Reshaping a minibinder against a DUF1798 family protein

We began with a helical minibinder of 92 residues, lying with its third and fourth helices against a DUF1798 family protein from Bacillaceae. Every structure and every effect on binding here was computed, and none was measured.

The target: MDNHKQLRFLSLTKELRKLTKKMYDFVDIEMTKERYEERFFTEFKPFADEVHYKASEWKELAMEWVDYESPKYIYTMQITNLFDNITGMAITVCQPRARKKNVIETIKSIEYILQTIESQMHVSIEGAGTTCDRS

The starting design: SKEELKEKLRRLIEKVEDYIENPDSEDRDEVLDIILEEIMELIRELEKEPGNEYDILIFKLKALKHVLKNGDPDDAEELREEVEDLRESVDD

Modelled complex:
């Protein structure tokens, strides 16, 4: 996996972590059908679409990363499951009748898996020119 | 057509309700796979329609799929809620 793809994969993983944390803001046990429909095209659909598009590119890179780097205890089925969970949660988190028990547990699971994947990435940033070295 | 769509939704609802009522069925995994594929086929058909007329219905179908795949197998209340939400689209 070349350095450009590794940097993109890291960037998308960080973006997905931010989007996942934002899901807590959408949890509303008092959401009504009327309020959902009023906010659907302006807030909920755009959020779900952003998650879907970024998770789709992330999934392709993650599958390549698993195949190329053989990370410890991370397999293609876990990548597929994460993609399904994060895209599905982006849709369900703001809908009427969302159950807080399953929503919170699912968000926490997604956060944990993304953090675990990020922690196993070995990306060299020495060629990126982003860090000042004053030694 | 809208009438054809409503009939497909009614049949899907019936299958999900039967799935909920038969937690110990020997063919439960096969029934789930059929339900998931029918949901995906409906979503693909609706996504071909121009504009955004069916976007909320598409999201209801995606939510049902998510709950079927990731819901608590010992607690069908979430599935019942998704079915009721989908039934509103059929009855209206």
């Amino acid at each position: 996996m070349d350095n450009h793809k590794q940097l993109r994969f890291l960037s998308l993983t960080k973006e997905l972590r931010k989007l996942t944390k934002k899901m807590y803001d959408f949890v509303d046990i008092e959401m009504t059908k009327e309020r959902y429909e009023e906010r659907f095209f302006t807030e909920f659909k755009p959020f779900a679409d952003e998650v879907h598009y970024k998770a789709s590119e992330w999934k392709e890179l993650a599958m390549e990363w698993v195949d190329y780097e053989s990370p410890k205890y991370i397999y293609t089925m876990q990548i597929t499951n994460l993609f399904d969970n994060i895209t599905g949660m982006a849709i369900t988190v703001c809908q009427p009748r969302a159950r807080k028990k399953n929503v919170i547990e699912t968000i926490k699971s997604i956060e944990y898996i993304l953090q675990t994947i990020e922690s196993q990435m070995h990306v060299s940033i020495e060629g990126a020119g982003t860090t000042c070295d004053r030694s | 057509s809208k009438e054809e769509l409503k009939e497909k939704l009614r049949r899907l609802i019936e299958k999900v309700e039967d799935y909920i009522e038969n937690p110990d069925s020997e063919d439960r995994d096969e029934v789930l796979d059929i339900i998931l594929e029918e949901i995906m086929e409906l979503i693909r058909e609706l996504e071909k329609e121009p504009g955004n007329e069916y976007d909320i219905l598409i999201f209801k179908l995606k939510a049902l799929k998510h709950v079927l795949k990731n819901g608590d197998p010992d607690d069908a209340e979430e599935l019942r809620e998704e079915v009721e939400d989908l039934r509103e689209s059929v009855d209206d």

On the binder's third helix, Asp55, Ile56 and Phe59 gathered around the target's Phe40, while His66 lay farther along, over the target's Gly88 and Thr92. Salt bridges joined the binder's Lys69, Asp75 and Glu88 to the target's Asp84, Arg99 and Lys33, respectively. A script chose substitutions in the binder, and each mutant was compared with the best so far, the working design.

We started with His66Phe, at that histidine over the target's Gly88 and Thr92. Predicted affinity improved. Phenylalanine kept those neighbors and also reached the target's Asn85 and Met89. Glycine leaves an open spot on a helix surface, and a larger, nonpolar ring probably covered it better. This became the working design.

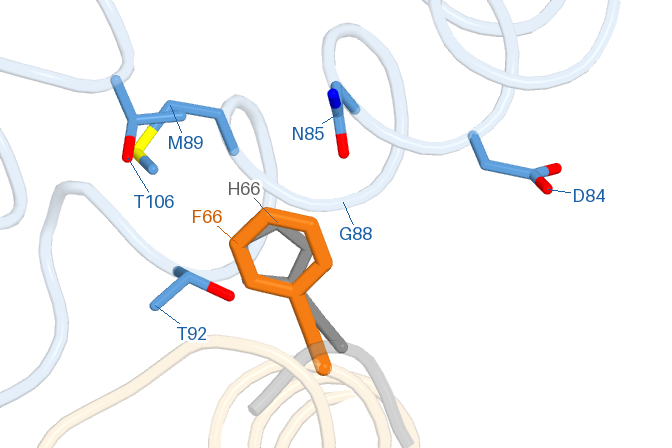
His66Phe near target Asn85, Gly88, Met89 and Thr92, with the old side chain gray, the new one orange and target residues blue. These views use one predicted model apiece and draw its polar contacts as dashes; some don't hold up in repeat predictions, and the text doesn't count them.

Next came Asp85Phe on the fourth helix, where the aspartate had only grazed the target's Lys33. In predicted binding, it was neither a gain nor a loss. The ring met the target's Tyr36, Gln95 and Pro96, but the binder's Lys60 let go of Tyr36 and Gln95, so one set of contacts may have replaced another. We kept the working design.

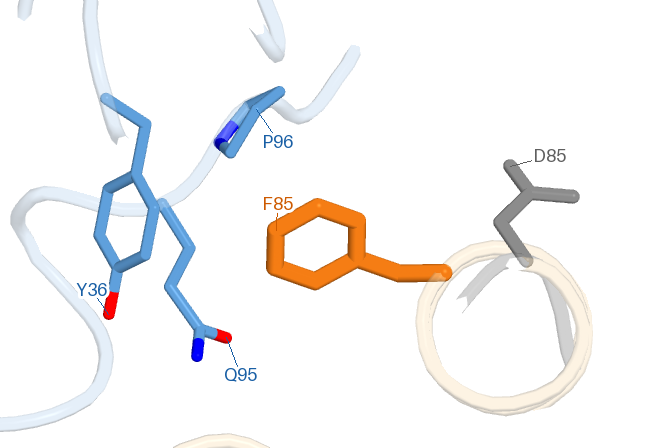
Asp85Phe with target Tyr36, Gln95 and Pro96, the old binder superimposed on the new pose.

Glu82Leu replaced a glutamate at the fringe of the target's Gln95 and Pro96. Modelled affinity was similar to the working design's. Leucine only brushed Gln95, apparently burying too little surface to matter, and was set aside.

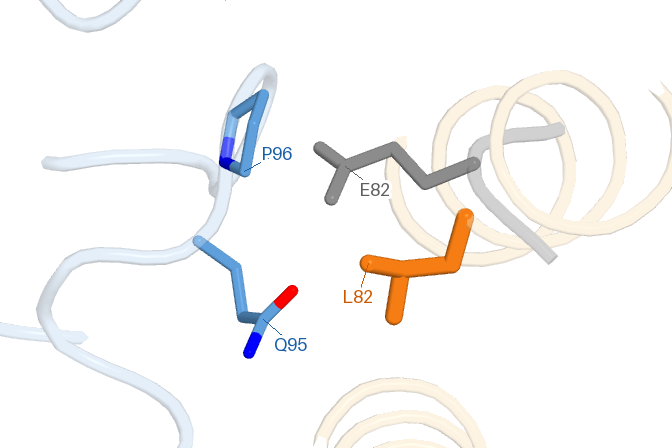
Glu82Leu beside target Gln95 and Pro96, the old binder overlaid on the new pose.

Phe59Tyr and Lys62Phe came together. The phenylalanine had nestled among the target's Phe40, Lys45, Ala48 and Ile91, and the lysine had leaned on Ile91. Predicted binding worsened, and the pair was dropped. Tyrosine hydrogen-bonded to the target's Asp49 but lost Ala48, while Phe62 simply stayed on Ile91. The hydroxyl may have pulled the ring from its seat, though either substitution could have been responsible.

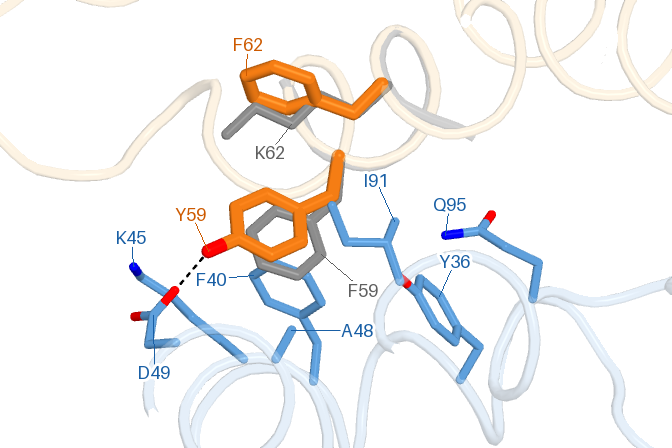
Phe59Tyr and Lys62Phe with target Phe40, Lys45, Ala48, Asp49 and Ile91.

Asp85Phe returned with Ser89Lys, changing the aspartate near the target's Lys33 and a serine with no steady partner. This mutant was predicted to bind about as well as the working design. Neither new side chain held a contact, so even the ring's earlier placement looked unreliable. Neither was kept.

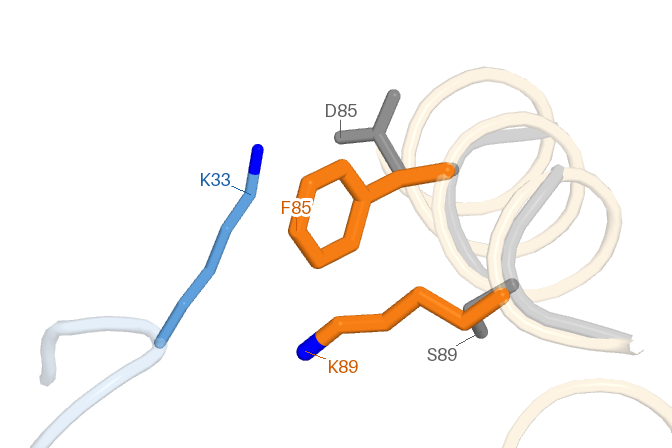
Asp85Phe and Ser89Lys, shown with target Lys33.

Then we had Asp72Phe with Glu82Leu. The aspartate, in a binder loop, had skimmed the target's Asn102, and the glutamate Gln95 and Pro96. Predicted affinity was maintained. Phe72 rested against the target's Met89 and Asn102, while Leu82 found no lasting partner. The extra contact brought no evident benefit, and the working design stood.

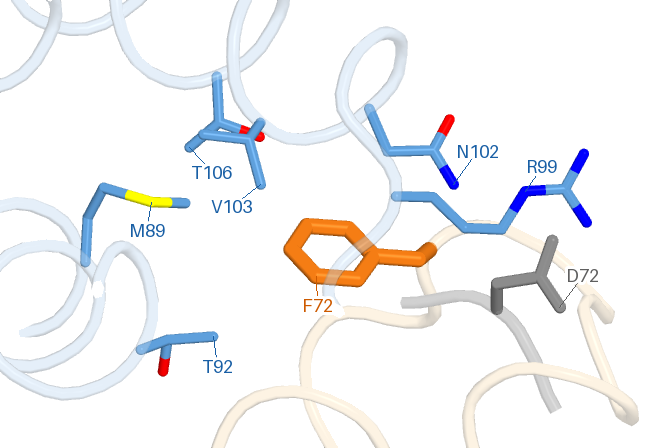
Asp72Phe with target Met89, Thr92, Arg99 and Asn102.

Ile56Leu and Ala63Leu both fell on the third helix, where isoleucine had touched the target's Glu37 and Phe40, and alanine its Gln95. For predicted binding, this was a step backward. Leu56 kept the same partners and Leu63 added the target's Thr92, but the whole binder shifted. Extra bulk at 63 might have displaced it, although the substitutions were never separated. Both were discarded.

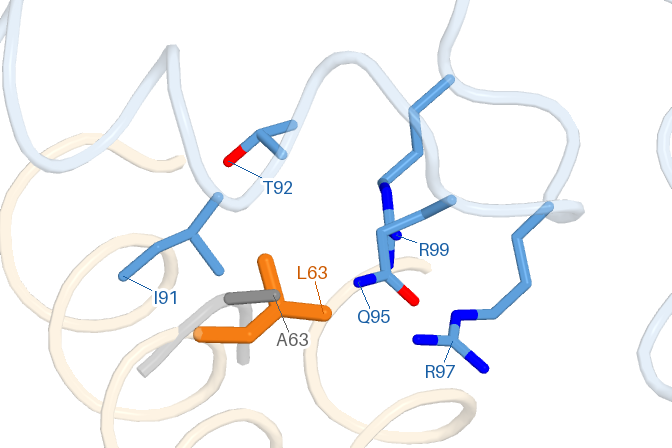
Ala63Leu with target Ile91, Thr92 and Gln95.

Glu78Asp was paired with Glu82Leu. Both glutamates had made only glancing contact with the target's loop, the first along Pro96, Arg97 and Ala98, the second at Gln95 and Pro96. Computed affinity came out higher than the working design's. Asp78 hydrogen-bonded to the backbone of the target's Ala98 and Arg99, and Leu82 settled against Gln95. Since Leu82 alone had made little difference, the shorter acid seemed to matter, at least in its company, perhaps by placing a carboxylate at the right distance from the backbone amides. Both joined Phe66 in the working design.

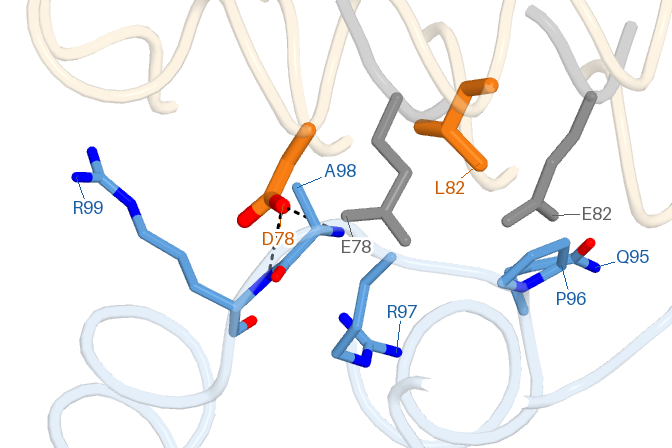
Glu78Asp and Glu82Leu along target Gln95 to Arg99, the old binder superimposed on the new pose.

On that background came Asp75Asn and Asp85Phe. Asp75 had formed a salt bridge with the target's Arg99, and Asp85 now lay against its Pro96. Predicted binding held. Asn75 had no steady partner, and Phe85 again met the target's Tyr36, Gln95 and Pro96, while the binder's Ala63 and Leu82 lost Gln95. It looked like another exchange of contacts, and we did not carry it forward.

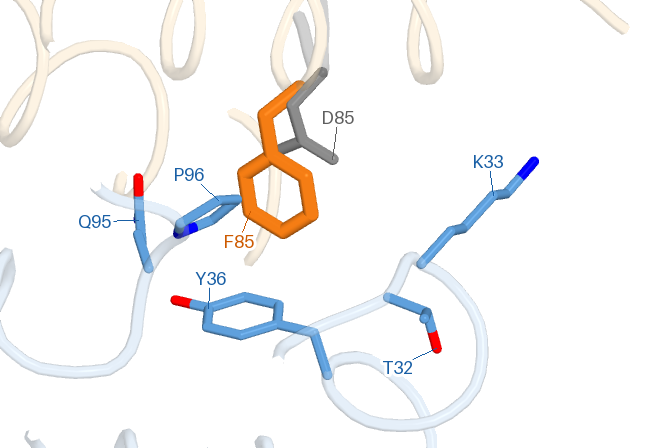
Asp85Phe with target Tyr36, Gln95 and Pro96.

Asp74Glu lengthened an acid that had no regular contact with the target. The mutant was, by prediction, an equivalent binder. Glutamate found no partner either, which probably explained the indifference, and Asp74 stayed.

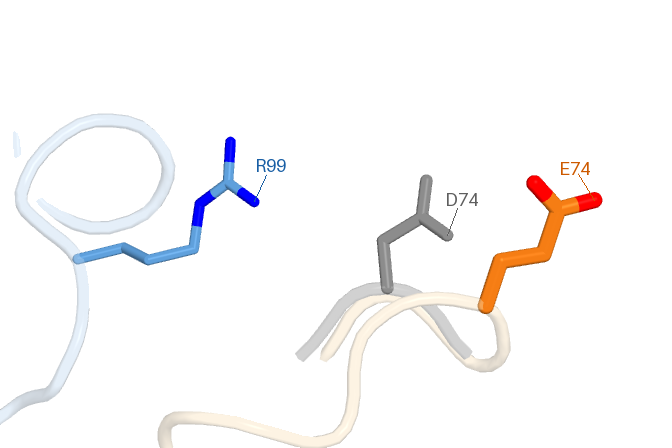
Asp74Glu, shown with target Arg99.

Asp75Asn then appeared alone, removing the charge that paired with the target's Arg99. Modelled affinity was essentially unchanged. Asparagine hydrogen-bonded to the target's Asn102 instead. As with the earlier mutant carrying Asn75, the salt bridge seemed dispensable, as exposed ones often are. The working design remained.

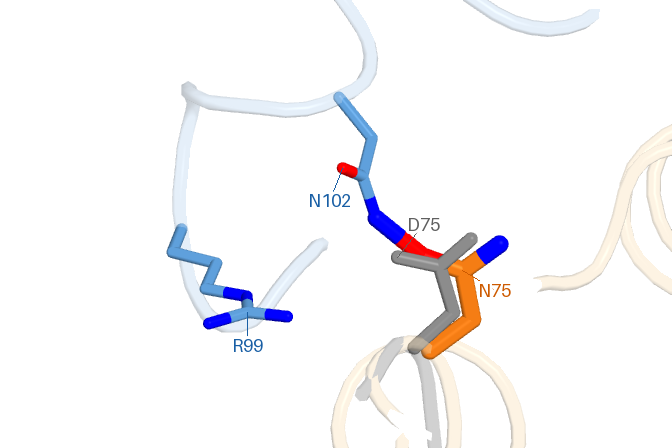
Asp75Asn with target Arg99 and Asn102.

Phe66Glu came with Glu77Gln. The ring had covered the target's Asn85, Gly88, Met89 and Thr92, and the glutamate had hovered by Ala98 and Arg99. In predicted binding, the pair lost ground and was rejected. Glu66 retained only Gly88 and Thr92, while Gln77 lay against Arg99. Exchanging the ring for a charge was a plausible cause, though the second substitution left that uncertain.

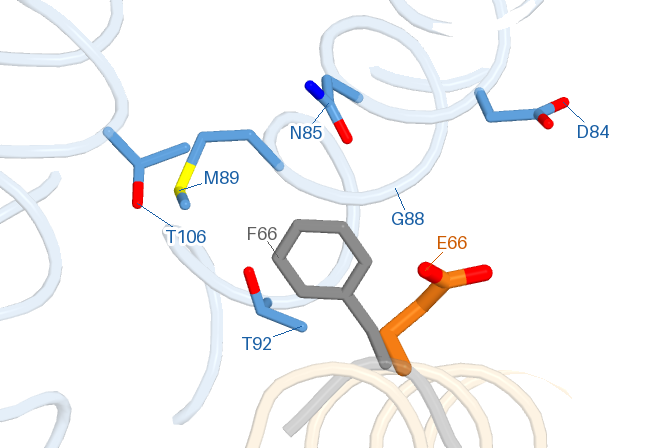
Phe66Glu with target Asn85, Gly88, Met89 and Thr92.

Asp55Ile changed a residue lying against the target's Phe40, Phe41 and Lys45. Predicted affinity was lower, so aspartate stayed. Isoleucine lost Phe41 and, farther away, the binder's Asp78 lost its bond to the target's Ala98. Aromatic neighbors might seem to invite a hydrophobic residue, but an acid probably suited the nearby positive lysine better.

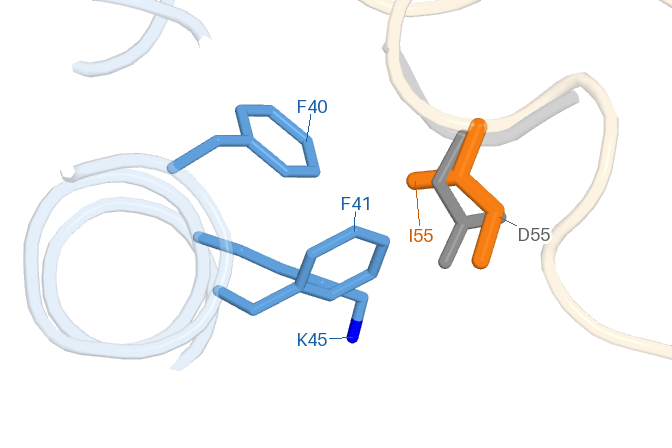
Asp55Ile with target Phe40, Phe41 and Lys45.

Glu81Asp and Ser89Lys altered a glutamate resting on the target's Pro96 and Arg97, and the unengaged serine. Computed binding stayed level, and neither was adopted. Asp81 scarcely reached Arg97, while Lys89 formed a salt bridge with the target's Glu37. The binder's Asp78 also lost its backbone hydrogen bonds, so either the new bridge compensated or those bonds were less important than they looked.

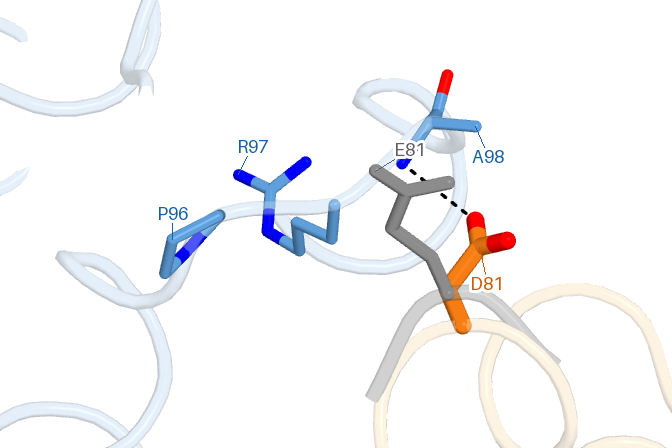
Glu81Asp with target Pro96, Arg97 and Ala98.

Glu77Tyr put a ring where glutamate had lightly touched the target's Ala98 and Arg99. This mutant was predicted to be a weaker binder than the working design. Tyrosine lay against Arg99, but the binder's Ile56, Asp78 and Leu82 lost the target's Tyr36, Ala98 and Gln95, respectively. The ring may have disturbed the fit, or the charge near arginine may have been missed. We retained Glu77.

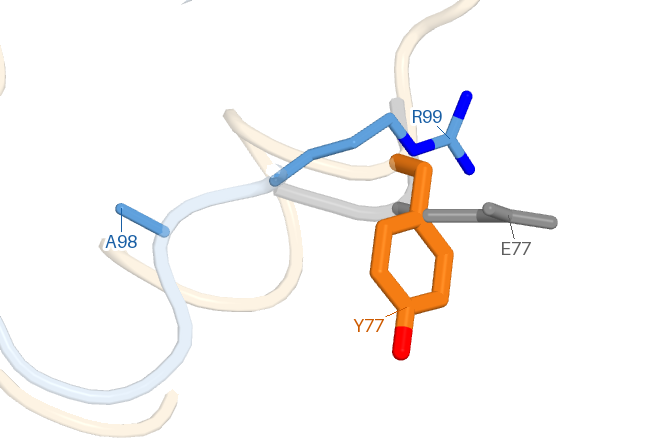
Glu77Tyr beside target Ala98 and Arg99.

Phe59Leu and Glu81Leu replaced the ring among the target's Phe40, Lys45, Ala48 and Ile91, and the glutamate on its Pro96 and Arg97. Predicted affinity fell, and we dropped both. Leu59 reached only Phe40 and Ile91, while Leu81 touched Arg97 and Arg99, and the binder's Asp78 lost its backbone bonds. An underfilled site at 59 was plausible, but the blame could not be divided.

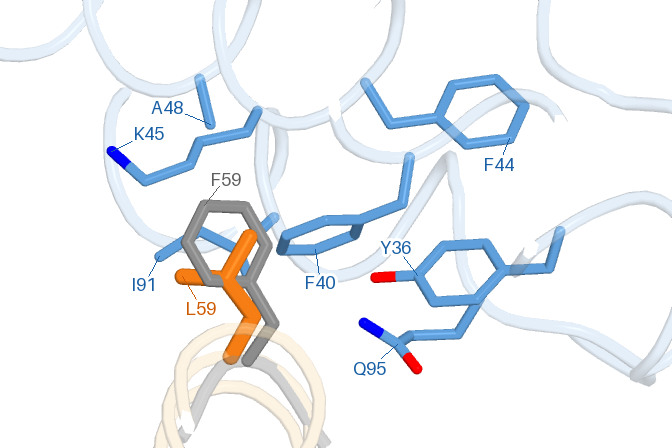
Phe59Leu with target Phe40, Lys45, Ala48 and Ile91.

Phe66Leu exchanged the ring over the target's Asn85, Gly88, Met89 and Thr92 for a branched side chain. For predicted binding, it was a large step backward. Leucine kept Gly88 and Thr92 and gained Ile91 but, like histidine and glutamate, missed Asn85 and Met89. Being hydrophobic was apparently not enough without the broad, flat ring. Phe66 remained.

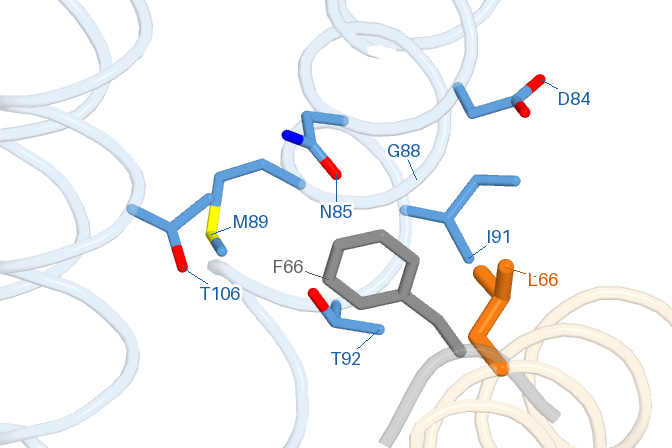
Phe66Leu with target Asn85, Gly88, Met89, Ile91 and Thr92.

Phe59Ile changed only the ring seated among the target's Phe40, Lys45, Ala48 and Ile91. Modelled affinity was far lower than the working design's. Isoleucine lost Lys45 and Ala48, as leucine had, and even tyrosine had lost Ala48. Phenylalanine seemed to span this site best, and it stayed.

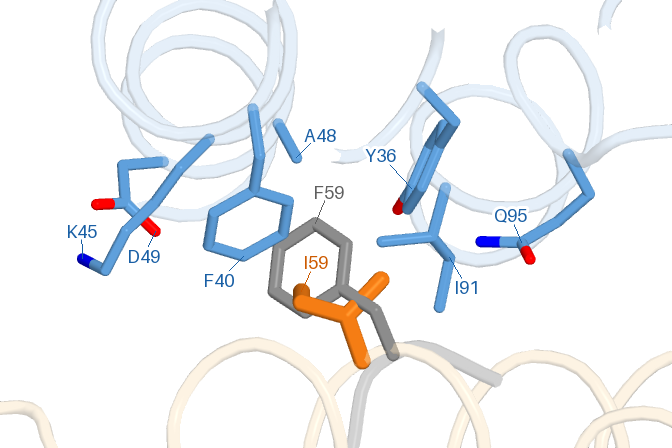
Phe59Ile with target Phe40, Lys45, Ala48 and Ile91.

The best design overall therefore carried His66Phe, Glu78Asp and Glu82Leu. It had a confidently modelled interface and was predicted to bind better than the starting design.

Its sequence: SKEELKEKLRRLIEKVEDYIENPDSEDRDEVLDIILEEIMELIRELEKEPGNEYDILIFKLKALKFVLKNGDPDDAEDLRELVEDLRESVDD

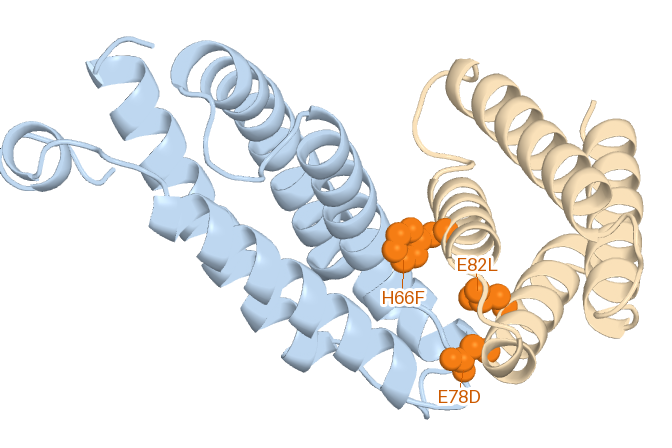
The final complex, with the target pale blue, the binder pale orange and side chains that differ from the start as orange spheres.

So what did this target want? Above all, the predictions favored phenylalanine at binder positions 59 and 66, the first among the target's Phe40, Lys45, Ala48 and Ile91, the second over its Gly88 and reaching Asn85 and Met89. They also favored aspartate at 55 beside the target's Lys45, and aspartate at 78, together with leucine at 82, along the target's loop from Gln95 to Arg99.

They argued against aliphatic replacements for either ring, isoleucine at 55 and tyrosine at 77, and less directly against a hydroxyl at 59, a charge at 66 or more bulk at 63. The substitutions tried at binder positions 72, 74, 75, 85 and 89 made little predicted difference, even when they added contacts. What the predictions rewarded was a close fit for the two rings, supported by a short acid at the target's loop.